Interface edits in a nanobody designed against MsrB

The target was the peptide methionine sulfoxide reductase MsrB from the Patescibacteria group: MKKDEELTPEQYQVCRMRGTEAPFSGKYLENKESGMYNCVVCGSPLFSSNTKFESGTGWPSFYDVAKTGTVKLKDDSSHGMNRTEVVCTVCDAHLGHVFDDGPTDKTGKRYCINSVALDFKPKKD

The starting binder was a nanobody (VHH) of 115 residues: QLQLVESGGGLVQAGGSMRLSCAASRNIIDYVMGWHRQAPGKQRELVAKIWGGSTYYADSVKGRFTISRDNTKNTVYLQMNSLKVEDTAVYYCAAGYPMGTPDYWGQGTQVTVSS

In silico complex, binder last:
């Protein structure tokens, strides 16, 4: 697990201060490589590339988590808006939000996740 | 709750310029603001977004369109230069919180580009 002083200012602002990266700015937005998206703070596997899809929102989107329980969901009523926050179960790093507007032929969920909170590990071959 | 009203549309010749405005009924500093457009018989498409100091443009308008905002006037602008006939559409102002889809839409303003 990284200590707070080992995080970049942007990682700290997102993961610990519950910030959101600018839309269309994240390094994993258009990443199509196979692999696992881990928590940047603690290394826990969070999302598989197999569940990543194009949502048009400007943030990486996943319709499912890598493993049941790898994230926690918290109510978020900030800014007069009811959203569901997604945090890493191990280290409580803020990851993003989950919505019910995802692919209906899958889970119906859209996990909208900050690239800054992720560390992508390509599948070895 | 949040009301958005577009203005500035109309008829313009190809190669011309036009500036759209979107007046919001309340403070917009925390919103992701955007412009979308819908041409006849086509799906509505994202044209530009602005949040904080960051902007995004669809490839079809990059270098020709500029989105800007004035938070003290609760207003968002779309400067459209080098207009093409294919830019003809109804243009909609939209607002939402980060990561969400837009929650608020204006009624739209017609932009018609003639050759």
């Amino acid at each position: 697990m990284k200590k707070d002083e080992e995080l970049t200012p942007e990682q700290y602002q997102v993961c610990r201060m519950r910030g959101t990266e600018a839309p269309f700015s994240g390094k994993y937005l258009e990443n199509k490589e196979s692999g696992m998206y881990n928590c940047v703070v603690c290394g826990s596997p969070l999302f598989s590339s197999n569940t990543k899809f194009e949502s048009g929102t400007g943030w990486p989107s996943f319709y499912d988590v890598a493993k049941t329980g790898t994230v926690k969901l918290k109510d978020d009523s900030s800014h007069g808006m009811n959203r569901t926050e997604v945090v890493c179960t191990v280290c409580d790093a803020h990851l993003g939000h989950v919505f019910d507007d995802g692919p209906t032929d899958k889970t119906g969920k859209r996990y909208c996740i900050n690239s800054v909170a992720l560390d992508f590990k390509p599948k070895k071959d | 709750q949040l009301q958005l009203v577009e203005s500035g549309g109309g008829l313009v010749q190809a190669g011309g310029s036009m500036r759209l405005s979107c007046a919001a009924s309340r403070n917009i500093i925390d919103y992701v603001m955007g412009w979308h457009r819908q041409a006849p018989g086509k799906q509505r498409e994202l044209v530009a977004k602005i949040w904080g100091g960051s902007t995004y443009y669809a490839d079809s308008v990059k270098g020709r369109f500029t989105i800007s905002r004035d938070n003290t006037k609760n207003t968002v602008y779309l400067q459209m230069n080098s207009l093409k006939v294919e830019d003809t559409a109804v243009y909609y102002c939209a607002a939402g919180y980060p990561m969400g889809t837009p929650d608020y839409w204006g009624q739209g303003t017609q932009v018609t580009v003639s050759s």

The site on the target combined strand residues (R83, G96, H97, F99, R110, C112 and I113) with loop residues (T20 to F24, S55, T57, W59, H79, M81, D101 and N114). In the starting model, the binder's CDR3 lay against it through Y97, P98 and M99. CDR2 contributed K49, W51 and Y56, while D30 of CDR1 met target H79 and framework residue L46 met target F24. Residues are numbered sequentially along each chain, without an antibody numbering scheme.

All structures and changes in binding described here came from computer prediction, and none was measured in a laboratory. Each mutant was made from, and compared with, the best design up to that point, called the reference.

1. W51K in CDR2 and Y97E in CDR3 together gave a predicted loss of binding. In the reference, W51 rested against target T20 and A22, and Y97 against target M81. The mutant could not be placed on the target with confidence, so its contacts were unknown. Exchanging aromatic rings for charged groups probably removed useful nonpolar contact, but the loss could not be assigned to either edit. The starting design remained the reference.

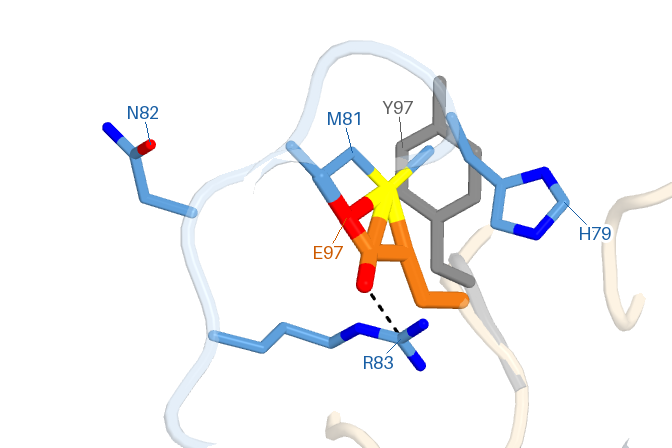
The Y97E edit beside target H79, M81, N82 and R83, with the old side chain in gray, the new one in orange and target residues in blue. These views use one predicted model apiece and draw its polar contacts as dashes; the text follows the consensus of the predictions, so the two can differ.

2. The CDR3 edits Y97M and G100L led to a predicted loss and were discarded. Y97 had lain against target M81, whereas G100 had only grazed target F99 and R110. No reliable complex emerged for the mutant. Both new side chains were hydrophobic, which suggested that nonpolar character alone was insufficient. The missing ring at 97 or the added bulk at 100 could have been responsible.

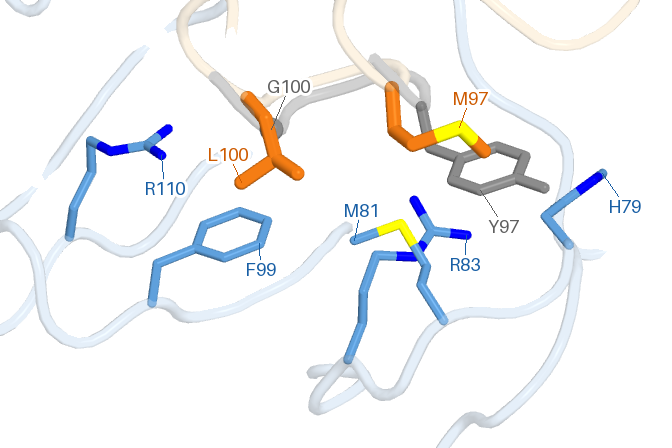
The Y97M and G100L edits with target H79, M81, R83, F99 and R110.

3. Combining W51Q and Y56F in CDR2 produced a predicted loss, and neither edit was kept. W51 had contacted target T20 and A22, and Y56 the ring of target F24, but the mutant's position was too uncertain to interpret. Y56F removed only a hydroxyl, while W51Q replaced a broad indole with a polar amide. That made W51Q the likelier cause on chemical grounds, although it was never tested alone.

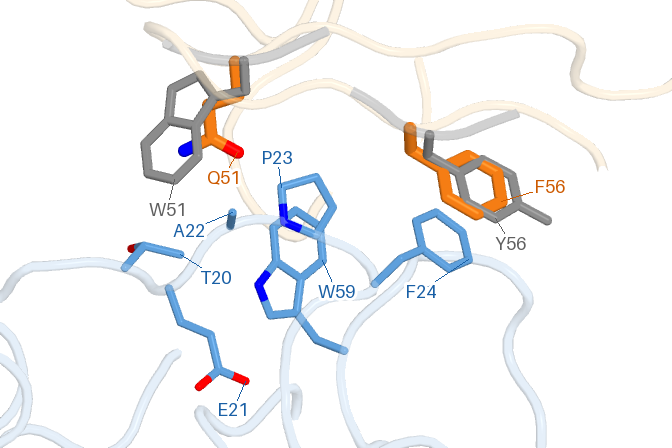
The W51Q and Y56F edits with target residues T20 to F24 and W59.

4. M99D, in CDR3, resulted in a predicted loss and was rejected. The methionine had occupied a pocket formed by target T20, W59, G96, F99, C112, I113 and N114, with its backbone hydrogen-bonded to target R110. With aspartate, no dependable binding mode was found. A short, charged side chain would be expected to fill this largely nonpolar pocket poorly and to pay heavily for shedding its water.

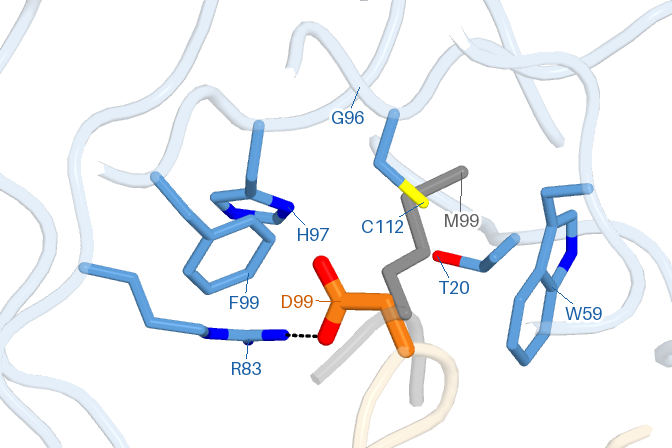
The M99D edit among target residues including T20, W59, G96, F99 and C112.

5. T101R, in CDR3, brought a predicted gain. Threonine had scarcely reached target D101 and R110. The longer arginine lay against target D101, formed a salt bridge with it and donated a hydrogen bond to the backbone of target S55. It also came close to the positive charge of target R110, but the new polar interactions apparently outweighed that repulsion. This mutant became the reference.

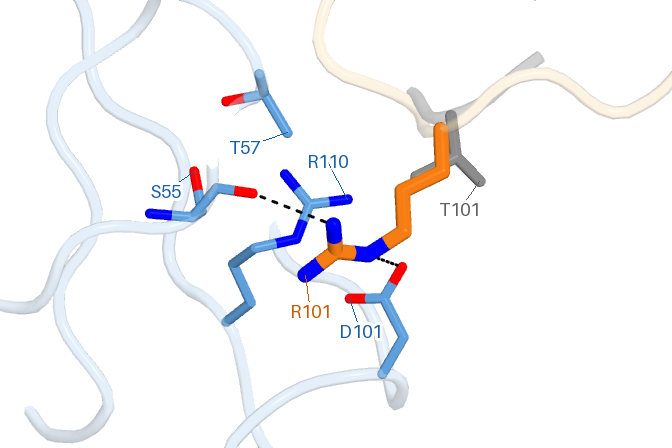
The T101R edit with target S55, T57, D101 and R110.

6. M99F caused a large predicted loss, so methionine stayed. The reference had M99 enclosed by target W59, F99, C112 and their neighbors, whereas the mutant had no well-defined placement. Phenylalanine preserved hydrophobicity but substituted a wide, rigid ring for a slender, flexible chain. Together with M99D, this suggested that the pocket selected for shape as well as low polarity.

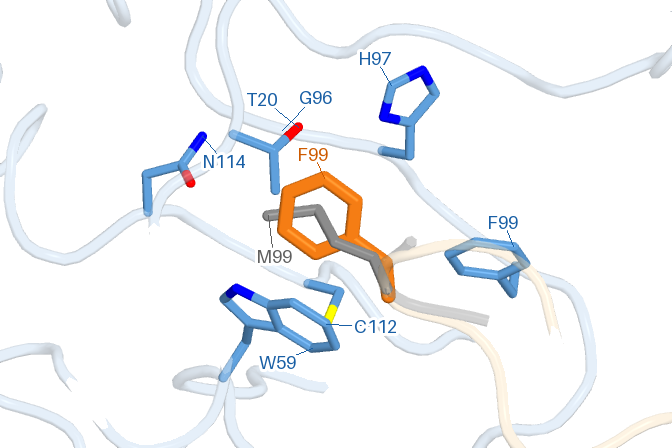
The binder's M99F edit among target T20, W59, G96, H97, F99, C112 and N114.

7. Y97F left predicted binding essentially unchanged. In the reference, the tyrosine rested on target M81 and R83, and in the mutant the phenylalanine rested on target H79 and M81. An aromatic ring thus stayed against the target methionine in both, and the hydroxyl appeared to add little. The edit was not adopted from this mutant.

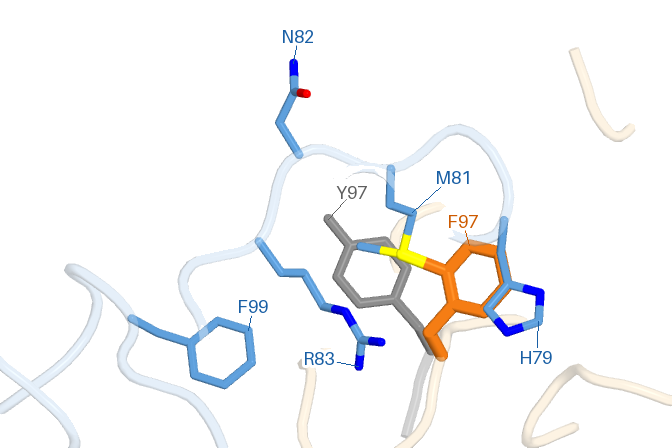
The Y97F edit with target H79, M81, N82, R83 and F99.

8. With M99Y and G100R together, the result was a large predicted loss, and the reference stood. M99 had filled the pocket, and G100 had lightly touched target F99 and R110. The prediction gave no trustworthy arrangement for their replacements. Tyrosine plausibly met the same steric difficulty as phenylalanine, and arginine may have added crowding or repulsion near target R110, but these effects could not be separated.

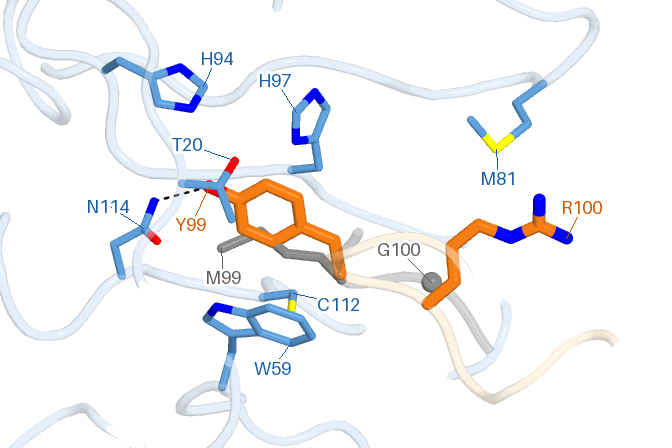
The M99Y and G100R edits with target T20, W59, M81, H94, H97, C112 and N114.

9. G100S yielded a predicted gain. Where glycine had made only marginal contact with target F99 and R110, serine sat against the ring of target F99. Its small side chain may have filled a gap or restricted the CDR3 backbone next to binder M99. Leucine and arginine had been tried here only alongside other edits, so a size limit was not established. The mutant, carrying S100 and R101, became the reference.

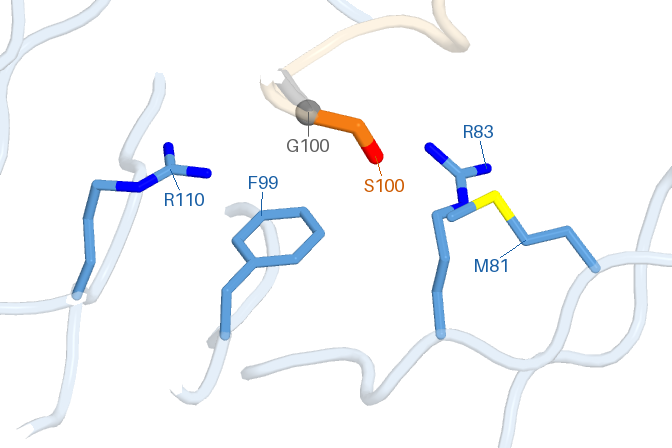
The G100S edit with target M81, R83, F99 and R110.

10. K49N in CDR2, paired with Y97F in CDR3, gave a large predicted gain. K49 had leaned on target F24 and hydrogen-bonded to the backbone of target T57, whereas N49 only brushed target P23 and F24. F97 kept the tyrosine's contact with target H79 and M81 but lacked the hydrogen bond that Y97 made to the H79 backbone in this reference. Elsewhere, binder P98 gained contact with target T20. These contacts did not readily explain the gain, since hydrogen bonds were lost. The earlier neutrality of Y97F pointed toward K49N, perhaps because a small neutral residue was less costly to bury than lysine. Both edits passed into the new reference.

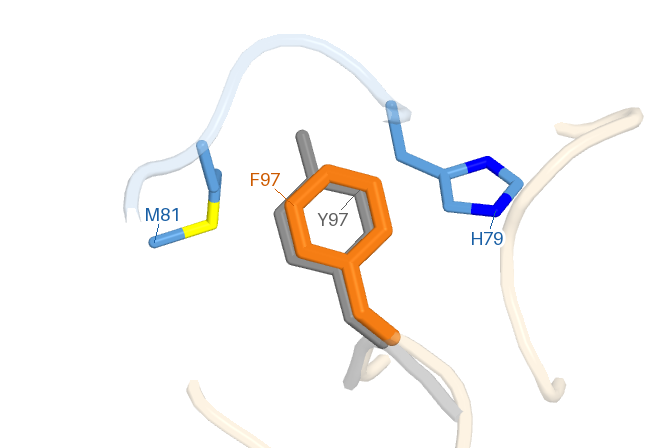
The Y97F edit with target H79 and M81.

11. V32I in CDR1 and N49Y in CDR2 produced a large predicted loss and were dropped. V32 had skimmed target W59, and I32 remained in only light contact with target W59 and P23. Unlike the asparagine, Y49 pressed against target P23 and F24 and hydrogen-bonded to the P23 backbone. Meanwhile, binder D30 lost its contact with target H79. The added bulk may have shifted the binder's seating, although neither edit was isolated. Closer local contact did not translate into a better predicted interface.

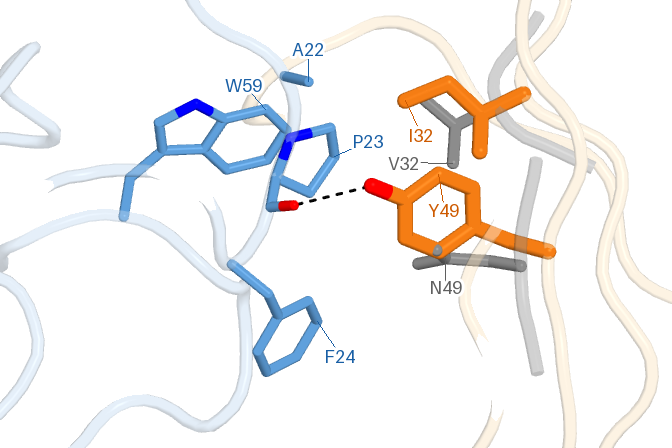
The N49Y and V32I edits with target A22, P23, F24 and W59.

12. The reversion R101T gave a predicted loss. Arginine had formed the salt bridge with target D101, hydrogen-bonded to the backbone of target S55 and rested against target T57. Threonine made only glancing contact with target T57, D101 and R110. This mirrored mutant 5 in a different background and supported the value of a long, positively charged side chain here. R101 was retained.

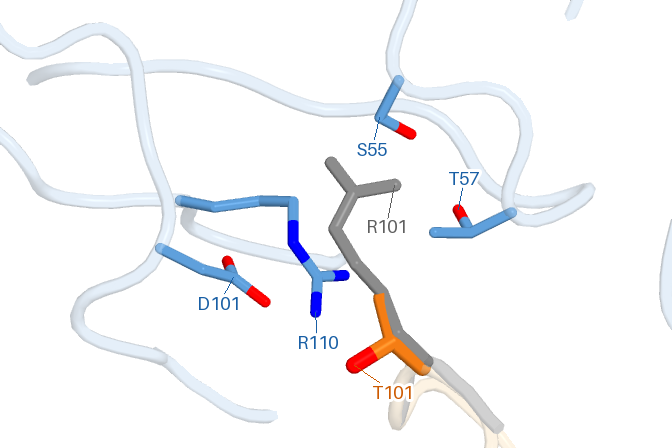
The R101T edit with target S55, T57, D101 and R110.

13. D30S, in CDR1, made no appreciable difference to predicted binding. Aspartate had rested against target H79, which the smaller serine hardly reached. Neither that contact nor the negative charge therefore seemed to contribute much, and the loss of the same contact was unlikely to explain mutant 11 on its own. The reference kept D30.

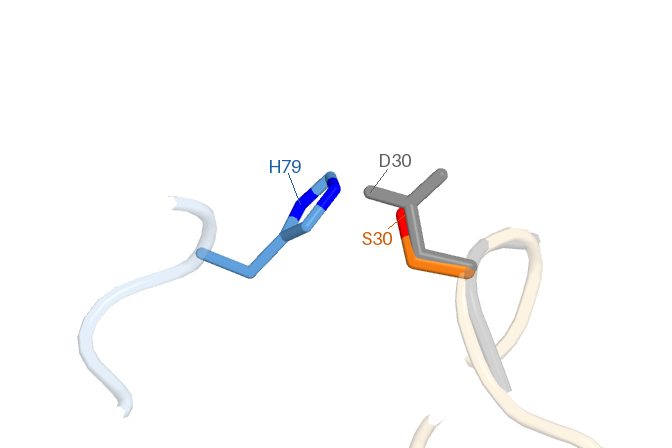
The D30S edit beside target H79.

14. After D103R, in CDR3, predicted binding was about the same. Aspartate had been at the fringe of target M81, and arginine extended far enough to lie against it, while binder D30 lost contact with target H79. Tolerance of a full charge reversal suggested a peripheral position with no important electrostatic partner. The edit was not carried forward.

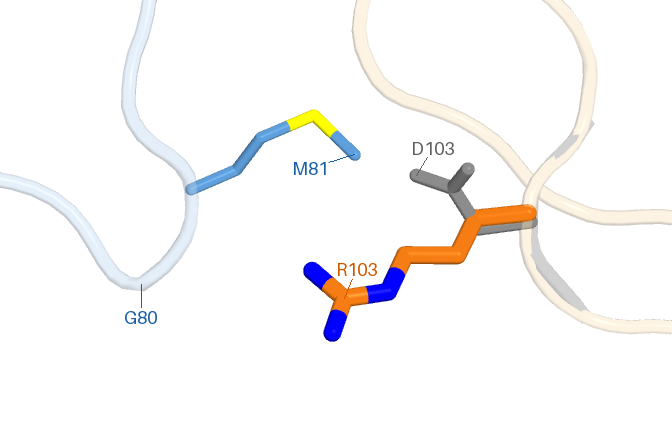
The D103R edit with target G80 and M81.

15. The reversion F97Y was neutral in the prediction, and the reference kept F97. Both rings lay against target H79 and M81, and tyrosine restored the hydrogen bond to the H79 backbone without evident benefit, possibly because it merely replaced a bond to water. This mutant differed from mutant 9 only by K49N, yet it matched mutant 10. The large predicted gain in mutant 10 could therefore be attributed to K49N.

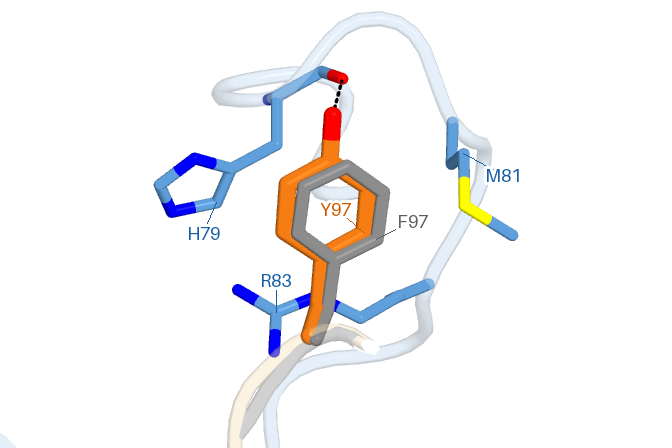
The F97Y edit with target H79, M81 and R83.

16. Y56I, in CDR2, led to a large predicted loss and was rejected. Both tyrosine and isoleucine contacted target F24, so the identity of the partner did not account for the result. A flat aromatic ring may have offered F24 a broader or better-oriented surface than a branched aliphatic chain could. The role of the hydroxyl remained open, because Y56F had been tested only with W51Q.

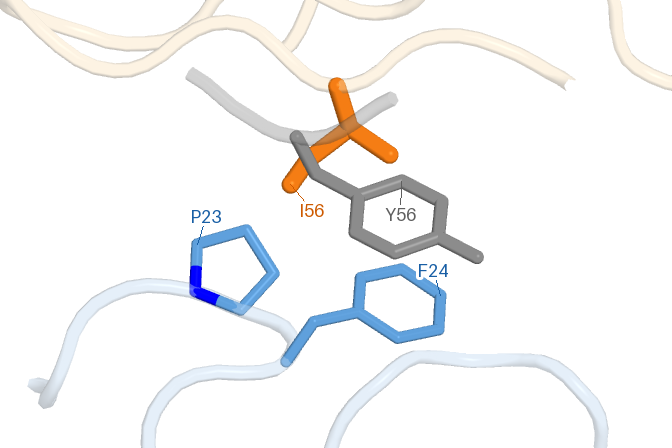
The Y56I edit with target P23 and F24.

17. N49K and S100E together incurred a large predicted loss, leaving the reference unchanged. In place of asparagine's faint contact with target P23 and F24, lysine regained the hydrogen bond to the backbone of target T57. E100 kept serine's contact with target F99 and also reached target R83, forming a salt bridge, while binder R101 no longer rested on target T57. Undoing K49N may have been enough to cause the loss, so the effect of S100E alone was unknown. Its salt bridge did not rescue the pair.

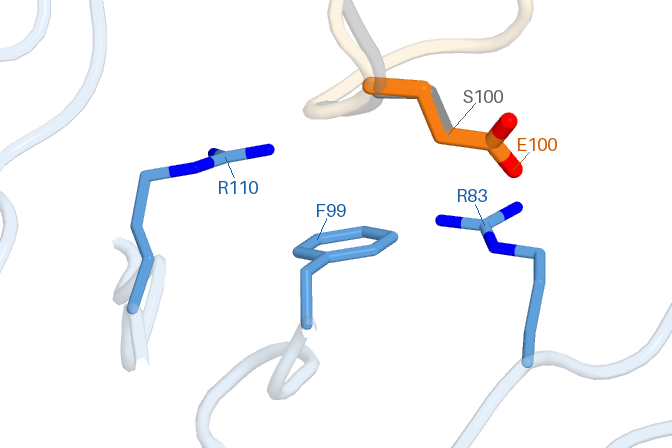
The S100E edit with target R83, F99 and R110.

18. P98M, in CDR3, gave a large predicted loss and was not kept. Proline had fitted against target T20 and W59, with its backbone hydrogen-bonded to target R83. The mutant was modelled in a different binding mode, in which M98 met target D64, outside the original site. Because its ring restricts the backbone, proline probably helped hold CDR3 in the shape that presented M99 to the pocket.

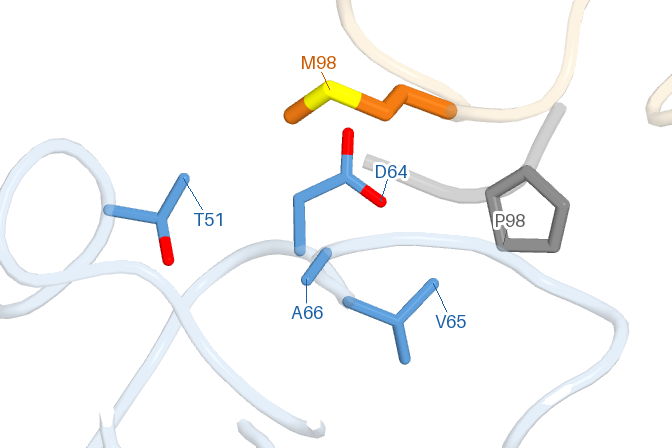
The P98M edit, with the old binder laid onto the new pose, beside target T51, D64, V65 and A66.

The best design overall was mutant 10, which carried K49N, Y97F, G100S and T101R. It showed a large predicted gain over the starting binder, and its interface was modelled with confidence.

Its sequence was: QLQLVESGGGLVQAGGSMRLSCAASRNIIDYVMGWHRQAPGKQRELVANIWGGSTYYADSVKGRFTISRDNTKNTVYLQMNSLKVEDTAVYYCAAGFPMSRPDYWGQGTQVTVSS

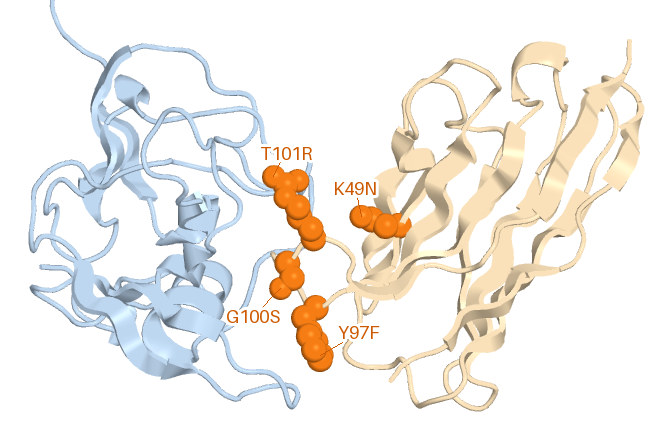
The whole final complex, with the target in pale blue, the binder in pale orange and the side chains that differ from the start as orange spheres.

For this target, the predictions favored a binder built around CDR3, with a slender, nonpolar methionine at 99 in the pocket lined by target W59, F99 and C112, and a proline before it at 98. Serine was preferred to glycine at 100, against target F99, and arginine to threonine at 101, where it reached target D101 and the S55 backbone. Either phenylalanine or tyrosine served at 97, against target H79 and M81. In CDR2, the predictions favored tyrosine at 56 against target F24 and a small, neutral asparagine at 49. Tryptophan at 51 also seemed worth keeping, although that evidence came only from paired edits. Binder positions 30 and 103 tolerated the changes tried.

The predictions disfavored a negative charge or an aromatic ring at binder position 99, methionine in place of P98, isoleucine in place of Y56, and lysine at 49, with bulky tyrosine there also suspect. An added hydrogen bond or salt bridge was not in itself a reliable sign of better predicted binding.